# Mutating a nanobody against a bacterial nucleotidyl transferase domain-containing protein

Our target was a bacterial nucleotidyl transferase domain-containing protein: MKAIILAAGRGERMRPLTLKTPKPLLSVGNMTLIDHALYQLRIAGITDVVINVHHLGEQIMQHCGDGSAIGMCIQYSIENELLETGGGIYQALPLLGDKPFLVVSADVWTAYPLKQLTQKNVSGAHLVFVDNPDFHPKGDYGLDSKGIVHFDTSIKYTYANIAVLHPDLFRDEKAGVFRLSTVFHRAIKKGVMTGEHYTGVWHNVGTPNDLERLGPAHKYPLGLNGTTFPD

The starting nanobody, numbered sequentially along its chain, was: ELQLVESGGGLVQAGGSLTVSCAASGDILLLPYMGWSRQAPGKERELVAEINFLGTTYYADTVKGRFTISRDNAKNTLYLQMNSLKPEDTAMYYCAAKRSVGPPVFSHWGQGTQVTVSG

A model of the two together, with the target as the first chain:
Amino acid sequence: MKAIILAAGRGERMRPLTLKTPKPLLSVGNMTLIDHALYQLRIAGITDVVINVHHLGEQIMQHCGDGSAIGMCIQYSIENELLETGGGIYQALPLLGDKPFLVVSADVWTAYPLKQLTQKNVSGAHLVFVDNPDFHPKGDYGLDSKGIVHFDTSIKYTYANIAVLHPDLFRDEKAGVFRLSTVFHRAIKKGVMTGEHYTGVWHNVGTPNDLERLGPAHKYPLGLNGTTFPD
Amino acid sequence: ELQLVESGGGLVQAGGSLTVSCAASGDILLLPYMGWSRQAPGKERELVAEINFLGTTYYADTVKGRFTISRDNAKNTLYLQMNSLKPEDTAMYYCAAKRSVGPPVFSHWGQGTQVTVSG
């Protein structure tokens, strides 16, 4: 199974940190956010990875390289303008191939076991959901007892930015700017979207405060500068 | 279960060099962090060097420029090359790793290897 890491955002809510450093290269401990995403894919046994880039994309490509040193093959989809997530994935489809692929975000720090998705066979999509965070109290979609995703349910969950997608979801799209939600809404109407509810550790890193919450790592080793060991 | 076994410690003259090794019982590319710490008699344990799974390294100011952390992924082995050794480097040297996703703290430790630097 191939995967895409979504890394093309401008990181505007992280300013001024993101004026000179792209958000995927901001650190928690001895790892950047994109290092964490790469690590999760590696331990899941996924070694063929596409990273889409835009804002400060040359720094991301220089940092991640070709992946050979970590037993991976990394390819880049360079976006010359913001395409939104739907448009960005569409542009990357030639690199992702004609089989289901995994989608993860560089913005997400999670303990979700990606290995569970590597054998997922989908006709449309399978989404990971989390409980609604304070920044998104209404959620996105609901799940029925069979794991089918629906629009209007009494309980909604938040899409975790972790999914398995079939490339056929994009067959009616054209190159350009469009949101992934456009594709998801069509798949929900066709009844080809399933999901699961994850209750473990999940954070969407959108602001310096989010980064700082992950980094009560002032109490944990981050590297040699300012670190302590727990004895 | 992950096991870490240090070797290569010994007695060295000041200004000399020594390499210590850490053999891991598993694939070290599945470990987000590995590192070396040391503990001198009567002192607290301190971080010496650290390497993440991408190969990014960090060093204590007291050893920077003298010590080099490296790894051999095919042998599942972590190394610490120590050059220009000083008597103050005398300590028990511990290999450490973090095995799982979570806070960036070392959760697994070797039993240590003694390095003694004589003046």
């Amino acid at each position: 199974m191939k995967a895409i890491i979504l890394a093309a955002g401008r990181g505007e809510r992280m300013r001024p940190l993101t004026l000179k450093t792209p958000k995927p290269l901001l650190s928690v401990g001895n790892m950047t956010l994109i290092d964490h995403a790469l690590y999760q894919l590696r331990i899941a046994g996924i070694t063929d990875v596409v990273i889409n880039v835009h804002h400060l994309g040359e720094q991301i490509m220089q940092h991640c390289g070709d992946g050979s040193a970590i037993g991976m093959c990394i390819q880049y989809s360079i976006e010359n303008e913001l395409l939104e997530t739907g448009g960005g994935i569409y542009q990357a489809l030639p690199l992702l191939g004609d089989k289901p692929f995994l989608v993860v975000s560089a913005d997400v720090w999670t303990a979700y076991p990606l290995k569970q998705l590597t054998q997922k066979n989908v006709s449309g999509a399978h989404l990971v959901f989390v409980d609604n965070p304070d920044f998104h109290p209404k959620g996105d979609y609901g799940l029925d007892s069979k794991g089918i995703v629906h629009f209007d349910t009494s309980i909604k969950y938040t899409y975790a930015n972790i999914a398995v997608l079939h490339p056929d979801l994009f067959r009616d799209e054209k190159a350009g700017v469009f949101r992934l939600s456009t594709v998801f809404h069509r798949a929900i109407k066709k009844g080809v979207m399933t999901g699961e509810h994850y209750t473990g550790v999940w954070h969407n890193v959108g602001t310096p405060n989010d980064l700082e919450r992950l980094g009560p790592a002032h109490k944990y080793p981050l590297g040699l500068n300012g670190t302590t060991f727990p004895d | 279960e992950l096991q870490l076994v240090e070797s290569g410690g010994g007695l060295v003259q000041a200004g000399g060099s020594l390499t210590v090794s850490c053999a891991a019982s598993g694939d070290i590319l599945l470990l987000p962090y590995m590192g070396w710490s040391r503990q001198a008699p009567g002192k607290e344990r301190e971080l010496v060097a650290e390497i993440n799974f991408l190969g990014t390294t960090y060093y204590a100011d007291t050893v920077k420029g003298r010590f080099t952390i490296s790894r051999d992924n095919a042998k599942n082995t972590l190394y610490l090359q120590m050059n220009s050794l000083k008597p103050e480097d005398t300590a028990m040297y511990y290999c450490a790793a973090k095995r799982s996703v979570g806070p960036p703290v070392f959760s697994h430790w070797g039993q240590g290897t003694q390095v003694t630097v004589s003046g």

All structures and outcomes here were predicted by a model rather than measured, and real binding may differ.

## The binder's three CDR loops

Let us begin with Tyr58→Asn, in the binder's CDR2. The template, meaning the best design so far, was the starting nanobody. The model could not place it reliably on the target, so Tyr58 had no contacts we could trust. The mutation was predicted to be neutral. Placement remained uncertain, and the template stayed.

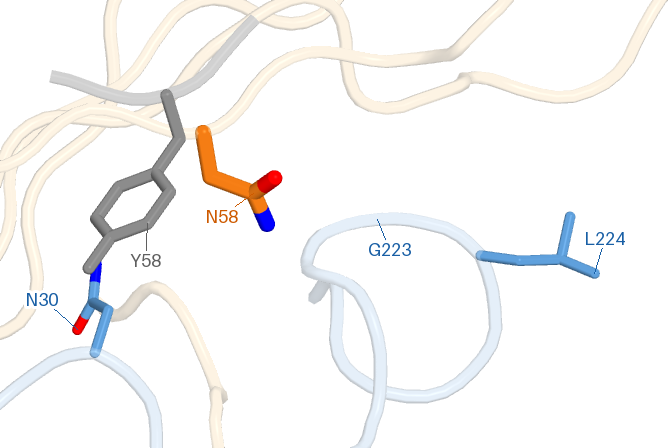
Tyr58→Asn, with the old side chain in gray, the new one in orange, and target Asn30, Gly223 and Leu224 in blue. In every panel, a dashed line is a polar contact in that particular model; the description keeps to bonds found in a majority of the models.

Next came Gly102→Lys, in CDR3, where the glycine likewise had no known partners. This variant ranked worse. It did not settle into a dependable position either, so the contacts offered no explanation.

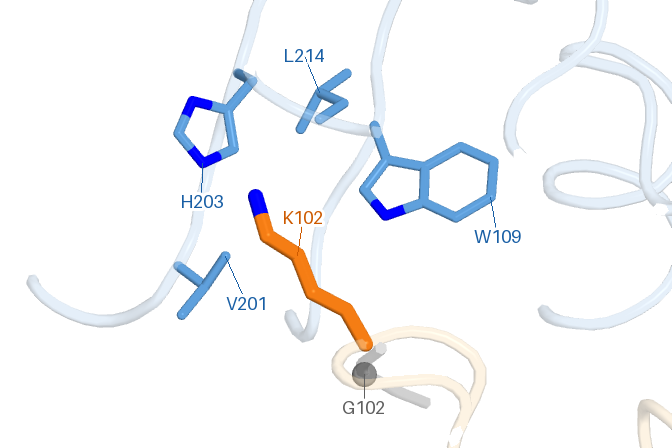
Gly102→Lys near target Trp109, Val201, His203 and Leu214.

In CDR1, Tyr33→Arg exchanged an aromatic ring, its contacts also undefined, for a long, positively charged side chain. The mutation was predicted to be deleterious. With the complex still uncertain, the cause remained open.

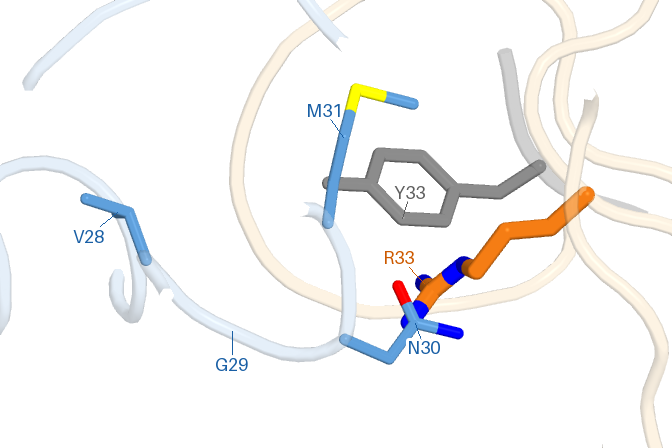
Tyr33→Arg beside target Val28, Gly29, Asn30 and Met31.

Arg99→Thr removed a positive charge from CDR3, again at a position without assigned contacts. It ranked about the same and was not kept. The threonine grazed target Tyr39, apparently too lightly to matter.

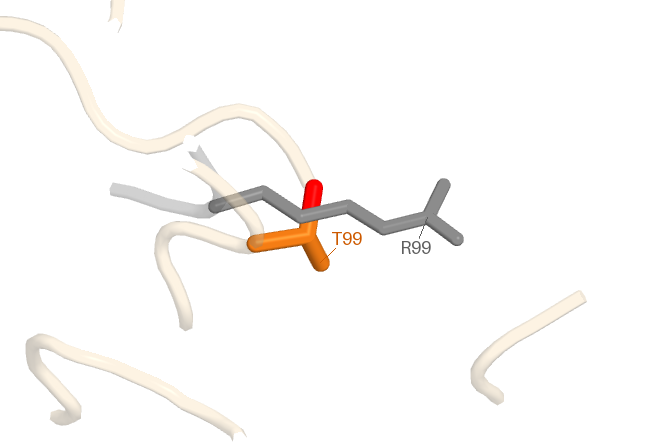
Arg99→Thr, with no target residue near enough to be drawn.

Gly102→Phe put an aromatic ring on the CDR3 glycine we met earlier, still without known partners. This variant was predicted to bind far more tightly and became the template. The ring lay against target His36, Trp109, Thr110, Ala111 and Val201. Burying it there probably gave the loop an anchor that neither glycine, with no side chain, nor charged lysine could supply.

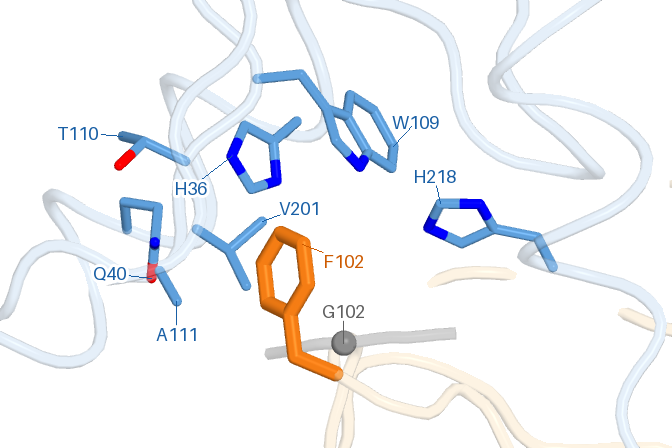
Gly102→Phe among target His36, Trp109, Thr110, Ala111 and Val201.

## Around target Asn30, Tyr39 and Trp109

Now consider Glu50→Asp, which shortened a CDR2 side chain by one carbon. The glutamate had rested against target Asn30 and hydrogen-bonded to it. The variant was predicted to bind more weakly. Aspartate kept the hydrogen bond but lost the packing, and binder Pro103 came away from target Tyr220. Since the charge was unchanged, shorter reach was the likely problem.

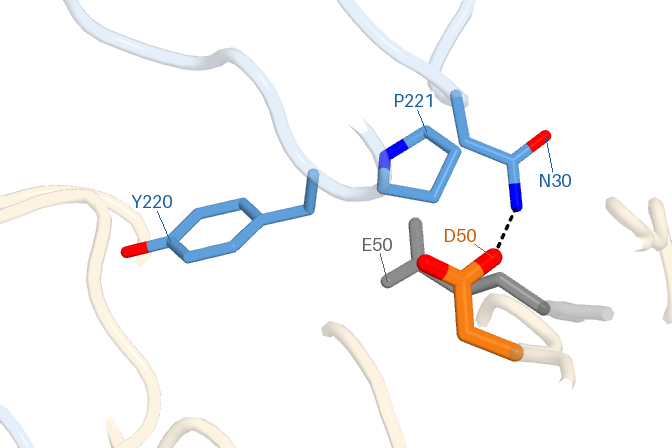
Glu50→Asp with target Asn30, Tyr220 and Pro221.

Pro32→Val replaced a CDR1 proline that sat against target Tyr39. It was predicted to be severely damaging, and the model could no longer position the binder with confidence. Proline restrains the backbone and fits well against aromatic rings, so valine may have cost both the loop's shape and that fit.

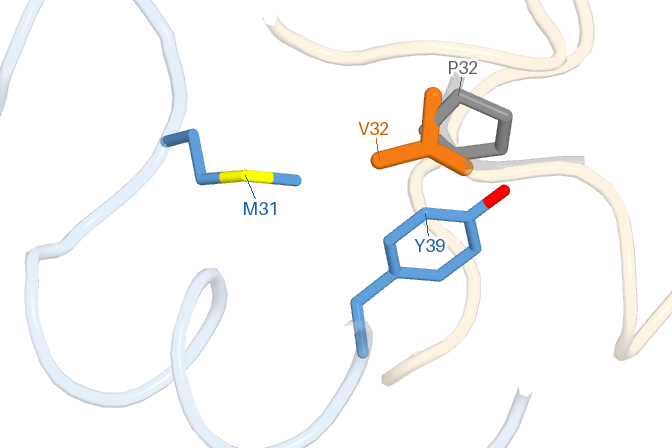
Pro32→Val next to target Met31 and Tyr39.

What about a larger ring in CDR3? Phe102→Trp altered the residue lodged among target His36, Trp109, Thr110, Ala111 and Val201. The variant ranked far worse, with no reliable arrangement of the complex. The site presumably had room for a phenyl ring but not for the bulkier indole, and Phe102 stayed.

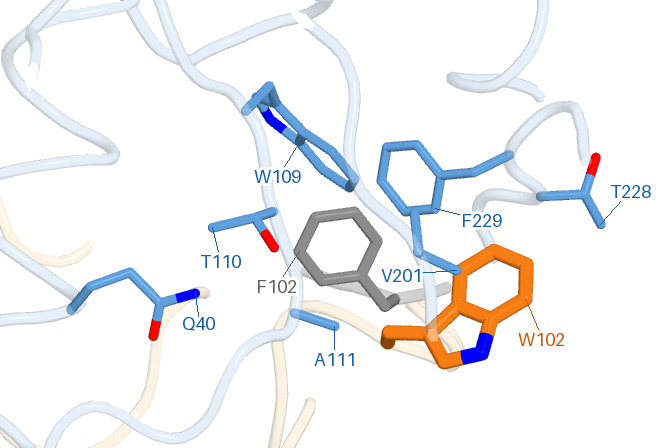
Phe102→Trp among target Trp109, Thr110, Ala111 and Val201.

## CDR2 and the helix carrying target Asp35

Asn52→Lys changed a binder residue that hydrogen-bonded to target Asp35 and to the backbone of target Asn30. The variant was predicted to bind far more weakly, and its placement became uncertain. You might have expected lysine to pair with the aspartate, but it was probably too long to reproduce the amide's hydrogen bonds.

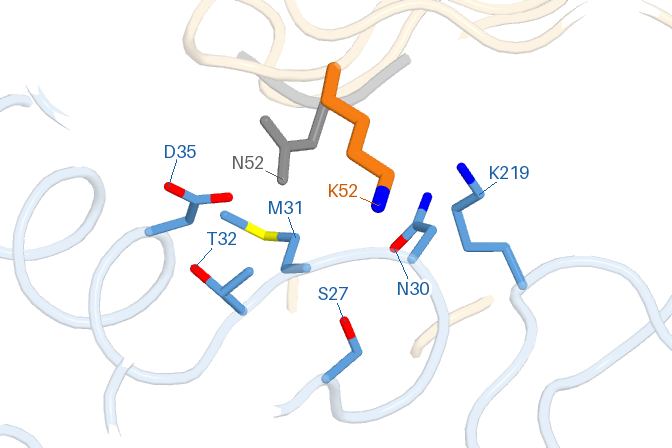
Asn52→Lys near target Asn30, Thr32, Asp35 and Lys219.

Asn52→Asp kept the size of that same hydrogen-bonding residue while making it negative. This too was predicted to be strongly deleterious, leaving no trustworthy binding geometry. Aspartate lacks the amide's hydrogen-bond donor, and it may also have been repelled by target Asp35.

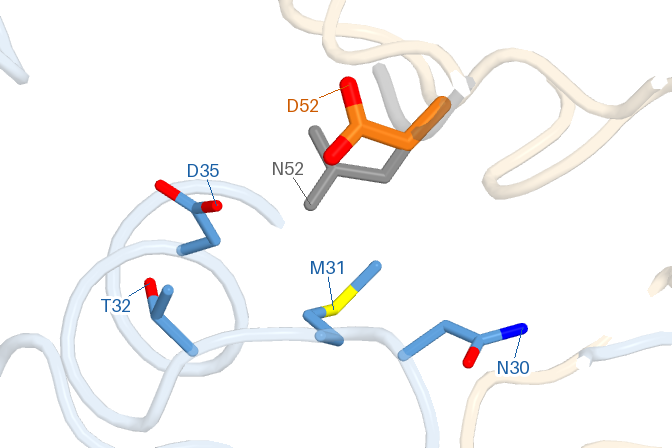
Asn52→Asp near target Asn30, Met31, Thr32 and Asp35.

Two positions along, Leu54→Met replaced a leucine in contact with target Asp35, Leu38 and Ile70. The variant ranked far better and became the template, now carrying Phe102 and Met54. Methionine touched the same residues, so its partners alone did not explain the gain. Its flexible, unbranched chain may simply have fitted this largely hydrophobic patch more closely.

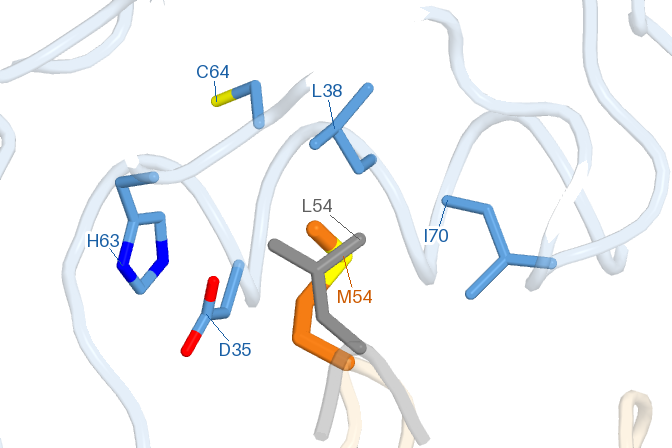
Leu54→Met with target Asp35, Leu38, His63, Cys64 and Ile70.

## Target Asn30 and the C-terminal stretch

Pro103→Glu introduced a charge at a CDR3 position that had no lasting target contact in this template. The mutation was predicted to be tolerated, with no real gain, and was not carried forward. Glutamate found no steady partner either, which suggested that this side chain contributed little to the interface.

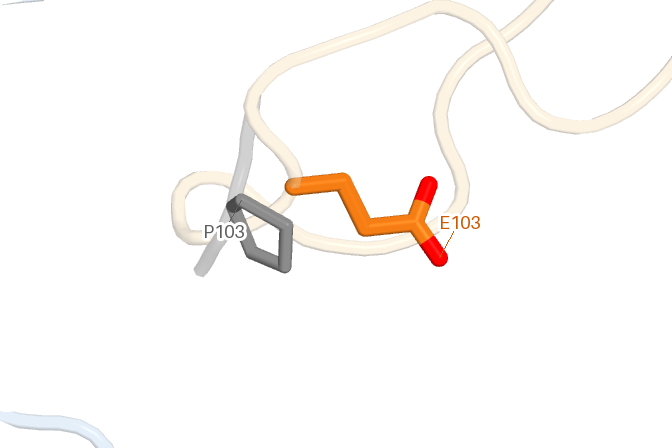
Pro103→Glu, with no target residue close enough to appear.

Back in CDR2, Asn52→Arg replaced the asparagine, which still hydrogen-bonded to the backbone of target Asn30. The variant ranked far worse. Arginine only brushed that residue, and the binder shifted, bringing its own framework Trp109 against target Gly226. Taken with lysine and aspartate, this pointed to a need for a compact, neutral hydrogen-bond donor.

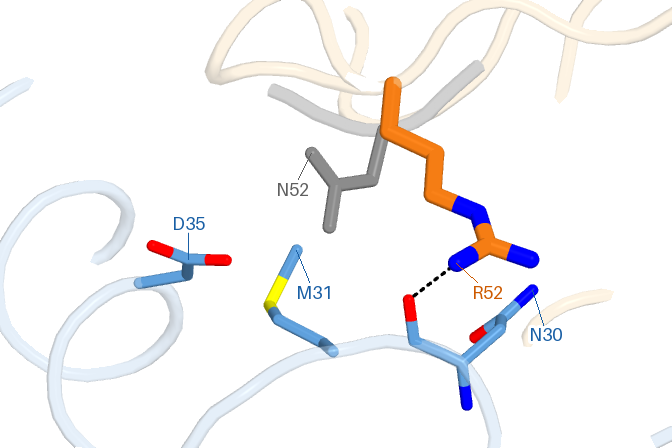
Asn52→Arg beside target Asn30, Met31 and Asp35.

Pro104→Lys changed a CDR3 proline that leaned on target His218. Predicted binding was weaker. The lysine gave up that contact and merely skimmed target Pro221 and Gly223. A flexible, charged chain was probably a poor substitute for the compact ring.

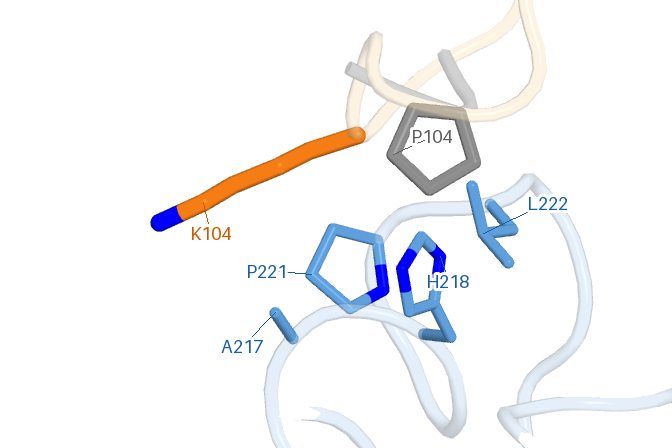
Pro104→Lys with target Ala217, His218, Pro221 and Leu222.

Then came a combination, Glu50→Gln + Lys98→Ala + Phe106→Tyr + Ser107→Asp. In the template, Glu50 hydrogen-bonded to target Asn30. In CDR3, Phe106 lightly touched target Leu222, while Lys98 and Ser107 had no persistent partners. Together the mutations were predicted to be advantageous, and this variant became the template.

The binder shifted on the target. Its Gln50 now lay against target Tyr220, Pro221 and Leu222 and hydrogen-bonded to the Leu222 backbone. Binder Tyr106 pressed on that leucine, Ala98 just reached it, and Asp107 made no steady contact. Elsewhere, binder Leu29 met target Arg42, while binder Tyr33 left target Met31, gaining a hydrogen bond to target Asn30 and contact with Leu222. Binder Val101 lost its hold on target Trp109. Closer packing around Leu222 plausibly explained the gain, but we cannot credit any single mutation.

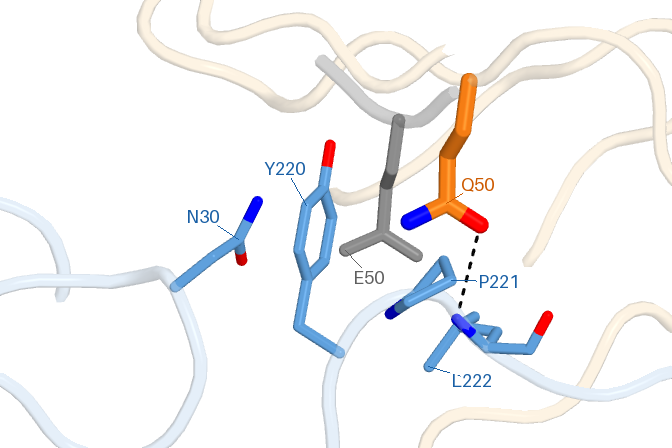
Glu50→Gln with target Asn30, Tyr220, Pro221 and Leu222.

Tyr33→Phe removed the hydroxyl from the CDR1 tyrosine, which hydrogen-bonded to target Asn30 and nestled against Asn30, Tyr220 and Leu222. The mutation was predicted to be neutral, so the template stood. Phenylalanine contacted target Asn30 and Met31, and binder Val101 regained target Trp109. Meanwhile, binder Asn52 lost its packing against target Asn30, and binder Tyr58 its backbone hydrogen bond to target Tyr220. These gains and losses may have roughly cancelled.

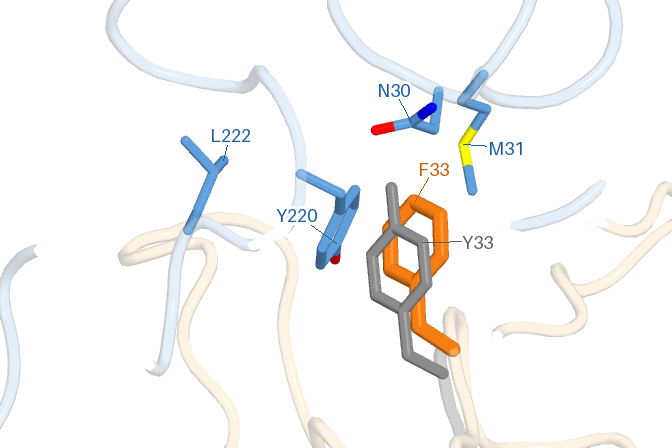
Tyr33→Phe among target Asn30, Met31, Tyr220 and Leu222.

## The interface as a whole

The best design overall carried Glu50→Gln + Leu54→Met + Lys98→Ala + Gly102→Phe + Phe106→Tyr + Ser107→Asp. It ranked far better than the start, and its interface was predicted with confidence.

Its sequence was: ELQLVESGGGLVQAGGSLTVSCAASGDILLLPYMGWSRQAPGKERELVAQINFMGTTYYADTVKGRFTISRDNAKNTLYLQMNSLKPEDTAMYYCAAARSVFPPVYDHWGQGTQVTVSG

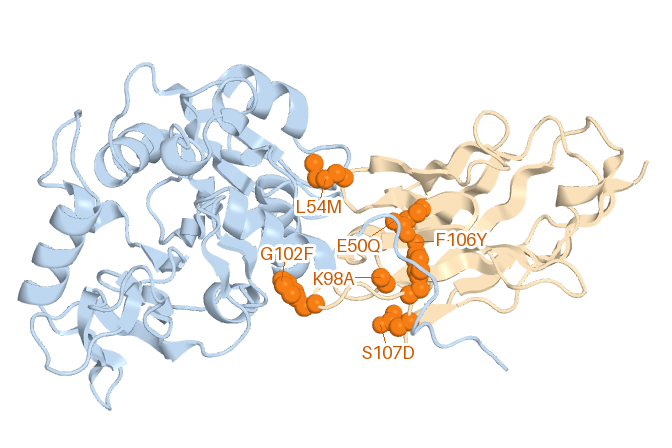
The final complex, with the target in pale blue, the binder in pale orange, and side chains that differ from the start as orange spheres.

So what did this target want from a binder? Above all, the predictions favored two well-fitted hydrophobic side chains: phenylalanine at binder position 102, in the site around target Trp109 and Val201, and methionine at 54, against target Leu38 and Ile70. They also favored keeping binder Asn52 bonded to the backbone of target Asn30, and the binder's prolines at 32 and 104 against target Tyr39 and His218, respectively.

Along the target's C-terminal stretch, the preferred design placed Gln50 and Tyr106 against target Leu222, though their support came only as part of a combination. Its framework contributed contacts too, with binder Arg45 and Trp109 meeting target Leu224 and Phe229. Binder position 33 accepted either tyrosine or phenylalanine, and 103 tolerated glutamate.

The predictions argued against a charged residue at 52, lysine at 102 or 104, arginine at 33, valine at 32, the shorter aspartate at 50, and a ring as large as tryptophan's at 102.